Target, an archaeal glutaredoxin: MKSPLHQFEGVETDFLVFSKTICGYCVAAKRLLDASHLSYTEVNLDDNNQLRSDLIMTTGHRTVPIIFDMRAGITFIGGFDELKRYL

Starting minibinder: SPESRESDRALVRFMLDDIRRSARARGLSARRYRRRLREAAERADIDEVAMLYLQILREIEAAQ

Folding the sequences together gives this model.
């Protein structure tokens, strides 16, 4: 069985952020993490529609950013609004 | 849509609050920085507003 997140199990930053290049909410999410002194790995989806589709199928979240907390396993957070409430 | 507009307004509020905090941390007035963002938010899409927001943060970091 293959989750789209299997390939990211080795990520050592606090958070994992899936983004697109032109994305105001992605900018805000990364700033919020920076201001909170939390590290993140960014994966840009501009040219990876398969991964984007797999993430939507797995999470039900259709827009970017798609954010995971990596600190204690892989926990789906959501987008910017969810991250803001989570922190 | 009304939901999108509400989300965008909430995001702009977050950006405005962050600009205030960043400027105050450096002993700077936030008033002109925040006015620039508010004016941009009246006429630009949220992605353009976010780019200006990052530029403003860089200006605050570079100021003495």
């Amino acid at each position: 069985m293959k989750s789209p997140l299997h390939q990211f199990e080795g990520v050592e930053t606090d958070f994992l952020v899936f983004s697109k290049t032109i994305c105001g909410y992605c900018v805000a999410a990364k700033r919020l993490l920076d201001a909170s002194h939390l590290s993140y790995t960014e994966v840009n989806l501009d040219d990876n529609n398969q991964l984007r589709s797999d993430l939507i199928m797995t999470t039900g979240h259709r827009t970017v950013p798609i954010i995971f907390d990596m600190r204690a396993g892989i926990t789906f957070i959501g987008g910017f609004d969810e991250l803001k409430r989570y922190l | 849509s009304p939901e999108s507009r509400e989300s965008d307004r909430a995001l702009v509020r977050f950006m405005l609050d962050d600009i205030r905090r960043s400027a105050r941390a450096r002993g700077l007035s936030a008033r002109r920085y925040r006015r620039r963002l508010r004016e941009a938010a009246e006429r630009a899409d949220i992605d353009e507003v976010a780019m200006l927001y990052l530029q403003i943060l860089r200006e605050i970091e570079a100021a003495q």

Nothing here is measured in the lab: all structures are predicted, and each outcome reflects how a model rates the interface.

## Candidate 1: R5A+A30S

R5A+A30S is predicted to be tolerated, ranking about level with the start, which remains the working design. Binder positions 5 in helix 1 and 30 in helix 2 make no consistent contact with the target before or after, which probably explains the lack of effect.

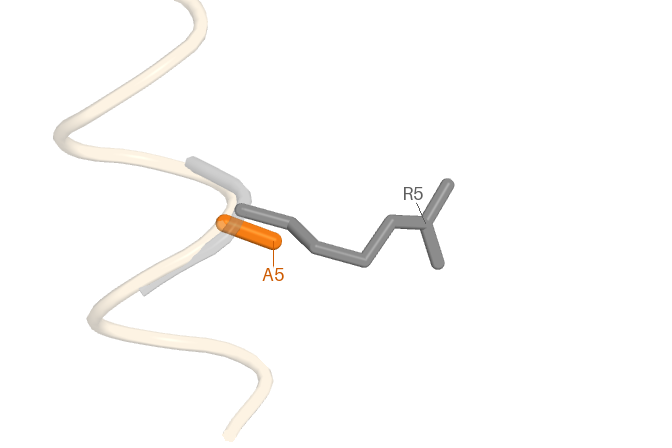
R5A, with no target residue near enough to draw; close-ups show the old side chain in gray, the new one in orange and target residues in blue. Dashes in these pictures mark polar contacts in a single prediction; the discussion ignores those that don't recur across predictions.

## Candidate 2: I46V+L54F

I46V+L54F ranks far worse and is dropped. In helix 3 of the working design, I46 rests against target Y25 and L54 against target V27. The variant cannot be placed reliably on the target. Crowding by the larger, more rigid ring at 54 is a plausible cause, though this pair does not separate the two substitutions.

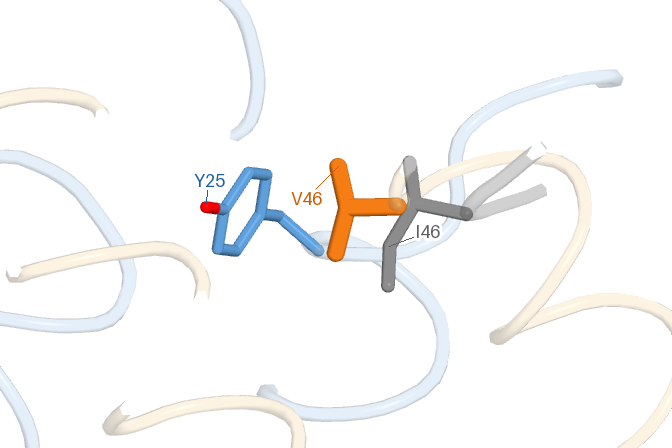
Binder I46V beside target Y25.

## Candidate 3: A10S+A50M

A10S+A50M is expected to hurt badly and is not kept. Binder position 10 only grazes target K84 either way. A50, in helix 3, fits against target G24 and V27, whereas methionine meets G24 and Y25 in a shifted pose. Target Y25 also loses its hydrogen bonds with binder D8 and its packing with binder I46. A glycine lets a partner helix come very close, and methionine probably needs more room than that leaves.

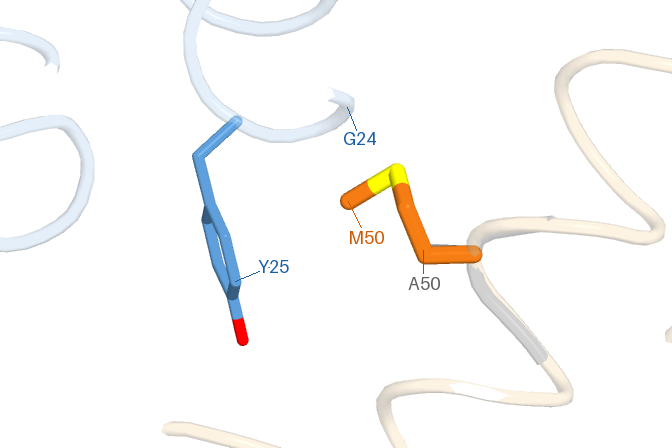
A50M near target G24 and Y25, with the old binder laid onto the new pose.

## Candidate 4: D47S+M51A

D47S+M51A scores far below the working design, which stays. Binder D47, in helix 3, lies against target I22 and C23 and hydrogen-bonds to the G24 backbone, while binder M51 only brushes target V27. No dependable pose emerges for the variant. Serine may be too short to replace the carboxylate at that backbone site, although M51A could contribute.

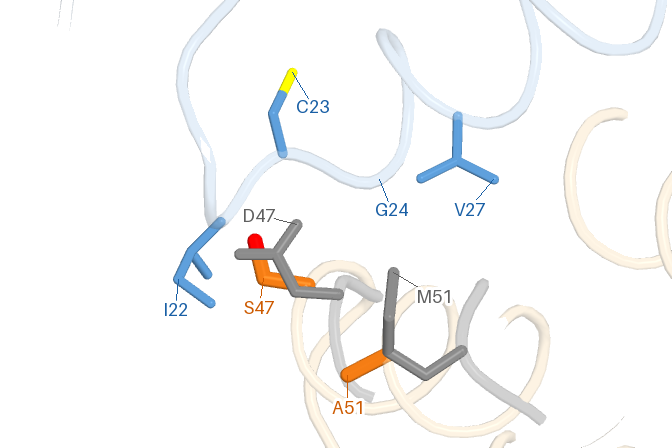
D47S+M51A with target I22, C23, G24 and V27.

## Candidate 5: S7R+M15F

S7R+M15F ranks better and becomes the working design. Both substitutions lie in helix 1. R7 keeps the backbone hydrogen bond that serine makes with target Y25, and adds packing on that residue and a salt bridge to target D81. Where M15 scarcely reaches target G24, F15 sits against target A28. Either the long, positive side chain or the added nonpolar contact could account for the gain.

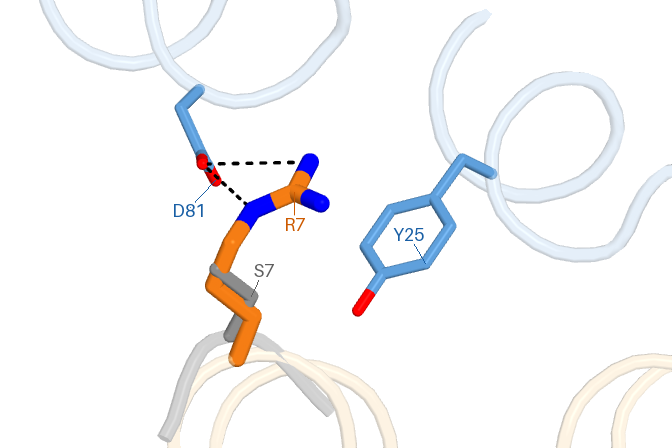
S7R beside target Y25 and D81.

## Candidate 6: D18M+D47E

D18M+D47E is predicted to be severely damaging and is discarded. Binder D18, in helix 1, lies against target R31 and forms a salt bridge that methionine cannot make. Glutamate at 47 keeps the charge, but its extra methylene may misalign the hydrogen bond to the target G24 backbone. Both explanations are inferences, since the variant's placement is uncertain.

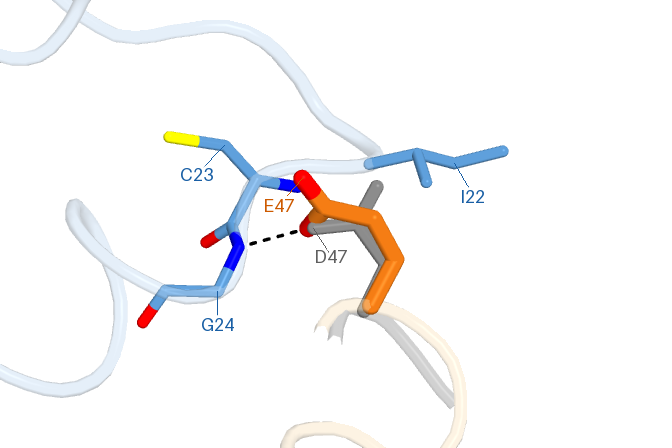
D47E with target I22, C23 and G24.

## Candidate 7: E6A+R32G

E6A+R32G ranks about the same, so the working design is unchanged. Binder positions 6 in helix 1 and 32 in helix 2 have no lasting target contact in either version. Glycine generally destabilizes helices, but no such cost shows in this interface prediction.

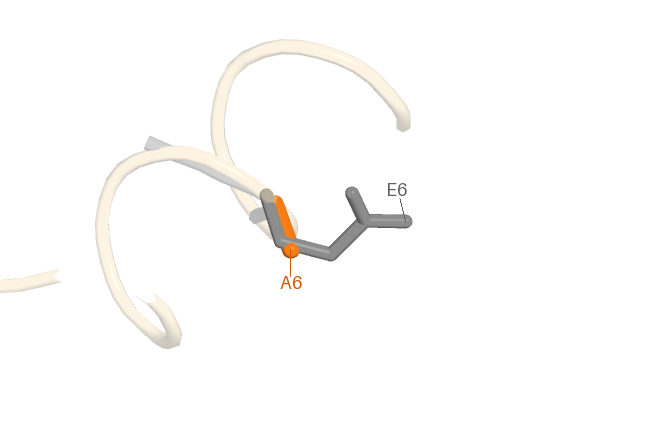
E6A, with no target residue close enough to show.

## Candidate 8: L11V

L11V is expected to help and is carried forward. In helix 1, leucine contacts target Y25, A28 and F80, while valine keeps only Y25 and F80. Binder F15 gains packing against target V27, and two hydrogen bonds disappear: the backbone bond between binder R7 and target Y25, and the bond from binder S22 to target R31. The smaller side chain may let helix 1 settle into a better nonpolar fit.

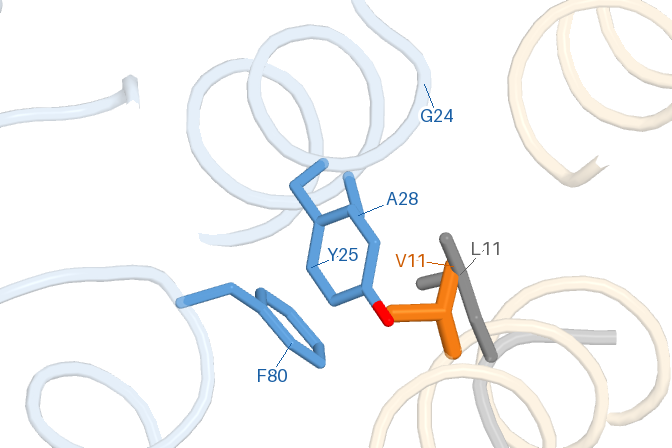
L11V among target G24, Y25, A28 and F80.

## Candidate 9: V11L+R31E

V11L+R31E scores below the working design, so V11 stays. Leucine regains target A28, and binder R7 recovers its backbone hydrogen bond with target Y25. The binder's own position 31, in helix 2, has no regular target contact with either charge. The return to leucine is therefore the likelier cause, in agreement with candidate 8.

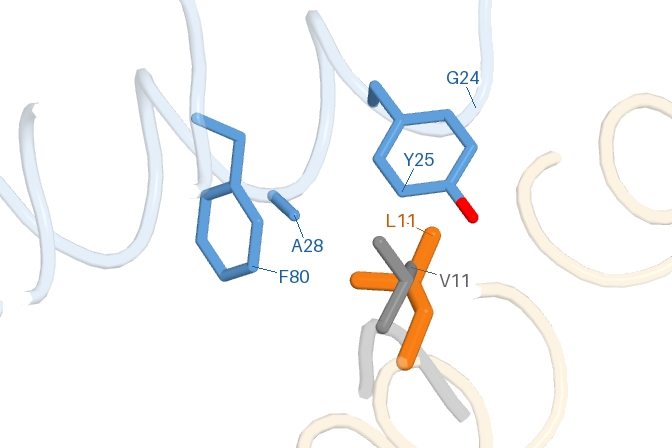
V11L among target G24, Y25, A28 and F80.

## Candidate 10: F14Y+D47I

F14Y+D47I ranks much worse and is set aside. Binder F14, in helix 1, nestles among target A28, R31, L32 and F80, a largely nonpolar patch where a tyrosine hydroxyl may be costly to bury. The isoleucine side chain at 47 cannot hydrogen-bond to target G24. Either change could explain why the model finds no convincing pose.

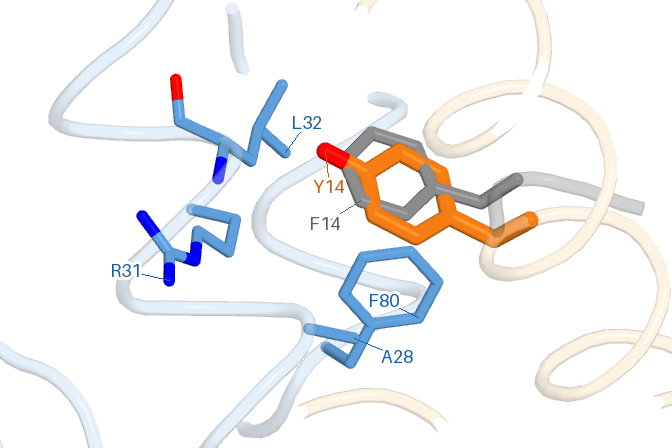
F14Y with target A28, R31, L32 and F80.

## Candidate 11: F14Y+D18N

F14Y+D18N is expected to hurt greatly and is not adopted. The extra hydroxyl again falls on the ring that contacts target L32 and F80. Asparagine at 18 is about the size of aspartate but lacks the charge for a salt bridge with target R31. The variant has no trustworthy pose, and the two possible costs cannot be separated.

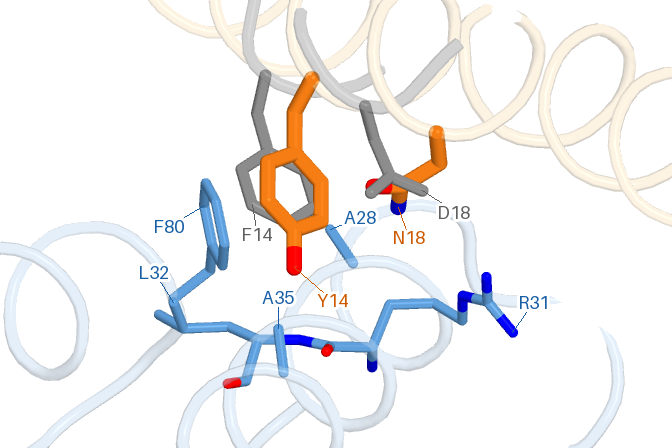
F14Y+D18N with target A28, R31, L32, A35 and F80.

## Candidate 12: F15M+D47T

F15M+D47T falls far below the working design and is dropped. Methionine replaces the flat ring that covers target V27 and A28 with a flexible chain. Threonine at 47 is neutral and branched, and may be unable to reach the target G24 backbone as aspartate does. The modelled complex is too uncertain to show new contacts.

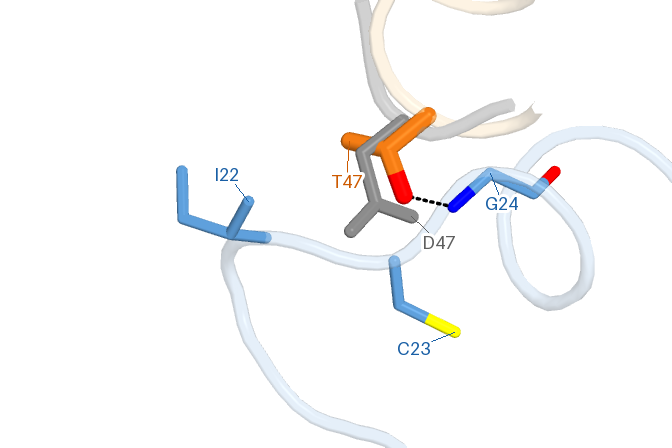
D47T beside target I22, C23 and G24.

## Candidate 13: F14Y+D47L

F14Y+D47L is predicted to be highly damaging, leaving the working design in place. Leucine roughly matches aspartate in shape but has no side-chain oxygen to offer the target G24 backbone. That suggests shape alone is insufficient at 47, although tyrosine at 14 could also be why the binder has no reliable placement.

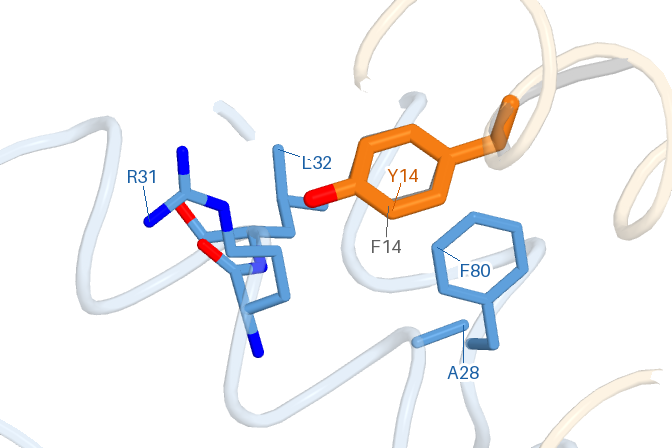
F14Y near target A28, R31, L32 and F80, with the variant laid onto the earlier design's pose.

## Candidate 14: R7K+D47S

R7K+D47S ranks far worse and is not retained. R7 lies against target Y25 and D81, but lysine holds no stable contact despite its matching charge. The pose shifts, and binder position 47 leaves target I22 and G24 for a glancing contact with A35. As in candidate 4, serine appears unable to anchor helix 3, though losing arginine may matter too.

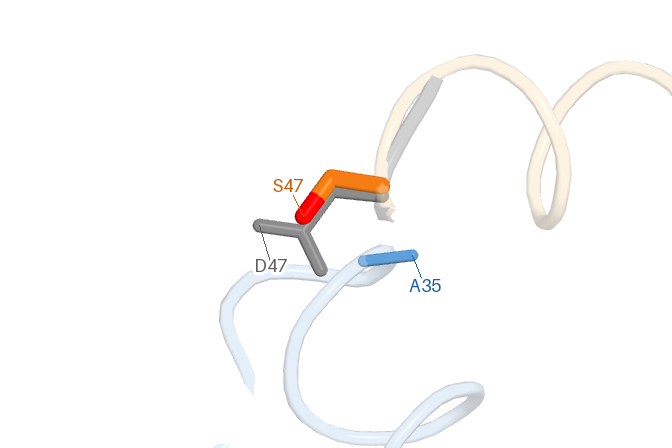
D47S near target A35, with the old binder laid onto the new pose.

## Candidate 15: F15H+A50V

F15H+A50V scores far below the working design and is discarded. Histidine brings a more polar ring to the position facing target V27 and A28. Valine adds branching where binder A50 closely approaches target G24 and V27. Poorer nonpolar packing and crowding are both plausible, but there is no credible pose to check them against.

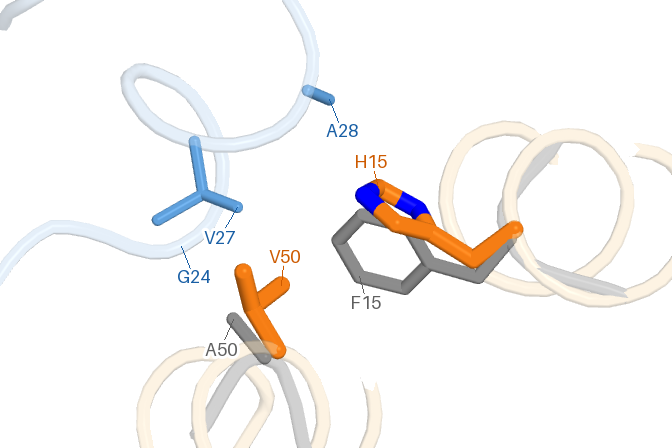
F15H+A50V near target G24, V27 and A28, with the variant laid onto the earlier design's pose.

## Candidate 16: S22V+I46V

S22V+I46V is predicted to be advantageous, and both substitutions join the working design. Position 22 in helix 1 just skims target R31 before and after, and position 46 in helix 3 stays against target Y25, so the contacts do not explain the gain. Because I46V is acceptable here, L54F looks the likelier problem in candidate 2, although the surrounding sequence differs.

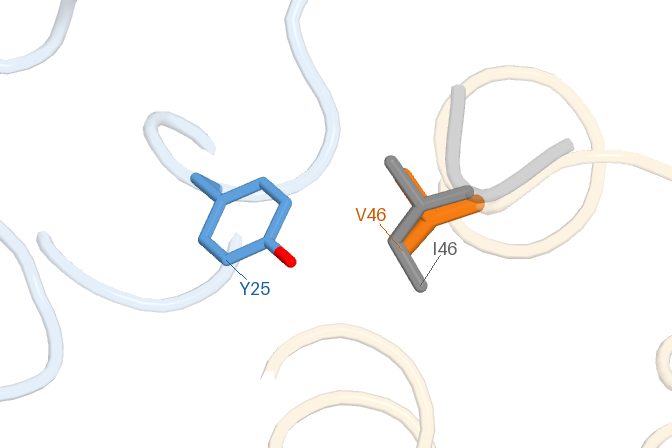
I46V next to target Y25.

## Candidate 17: A10R+F14L

A10R+F14L is expected to hurt substantially and is not kept. Binder R10 trades alanine's faint contact with target K84 for a salt bridge to target D81, which also pairs with binder R7. Binder V11 picks up target A28, and binder Y53 gains a hydrogen bond to target R31.

However, L14 retains only target L32 and F80, giving up A28 and R31, and binder D18 also loses its packing against target R31. The added polar contacts apparently cannot make up for the surface that phenylalanine covers, though A10R may carry its own cost.

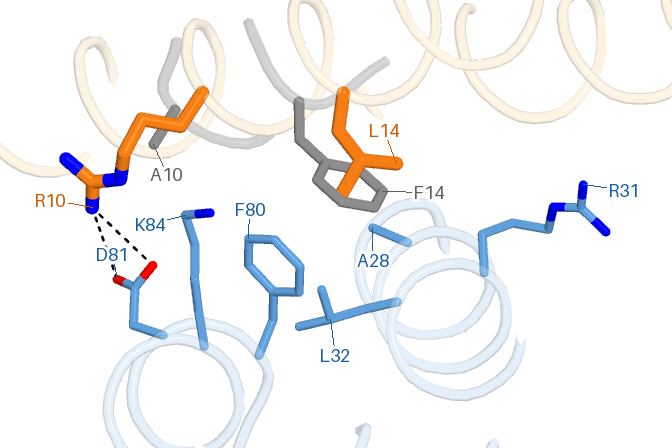
A10R+F14L with target A28, R31, L32, F80, D81 and K84.

## Candidate 18: D18Q+A50T

D18Q+A50T ranks much worse, and the working design stands. Glutamine removes the charge that pairs with target R31, while threonine adds bulk and a hydroxyl opposite target G24 and V27. The model cannot settle on a pose. The result is consistent with the other neutral replacements at 18 and larger ones at 50.

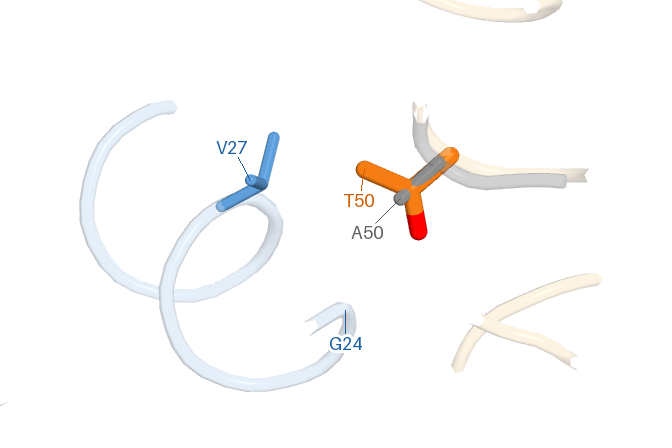
A50T beside target G24 and V27.

## Candidate 19: F14Q+V46H

F14Q+V46H is predicted to be very damaging and is dropped. Glutamine replaces the ring lying across target A28, R31, L32 and F80, and histidine replaces the compact valine against target Y25. Both make a nonpolar contact more polar, which may be why the binder's position becomes uncertain.

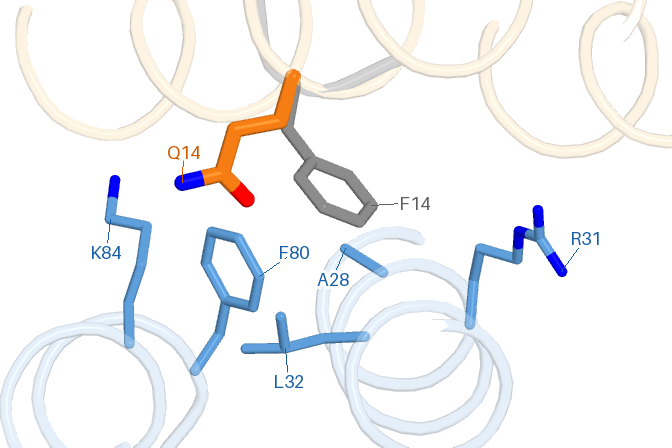
F14Q near target A28, R31, L32, F80 and K84, with the variant laid onto the earlier design's pose.

## What the predictions favor

The best design overall is candidate 16, which carries S7R+L11V+M15F+S22V+I46V. It ranks far better than the start, and its interface is predicted with confidence.

Its sequence: SPESRERDRAVVRFFLDDIRRVARARGLSARRYRRRLREAAERADVDEVAMLYLQILREIEAAQ

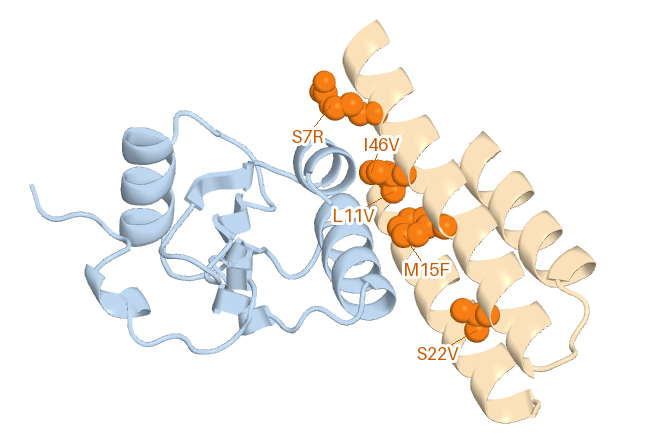
The whole final complex, with the target pale blue, the binder pale orange and side chains that differ from the start as orange spheres.

The predictions favor a binder whose helices 1 and 3 cover target G24, Y25, V27, A28, L32 and F80 with closely fitted nonpolar side chains. In helix 1, that means phenylalanine at 14 and 15, and valine in preference to leucine at 11. In helix 3, it means a small alanine at 50, an aliphatic residue at 46 against target Y25, and Y53 and L54 against target V27.

Polar contacts border this patch. Binder D47 hydrogen-bonds to the target G24 backbone, binder D18 pairs with target R31, binder D8 hydrogen-bonds to target Y25, and binder R7 lies against target Y25 and D81. D8 and Y53 are never varied, and only position 11 is changed alone, so most of these preferences are inferred from contacts and paired substitutions.

The changes tried at binder positions 5, 6, 30 and 32 make little difference. The predictions argue against replacing D47, even with glutamate, neutralizing D18, enlarging A50 or probably L54, and exchanging either phenylalanine for something smaller or more polar.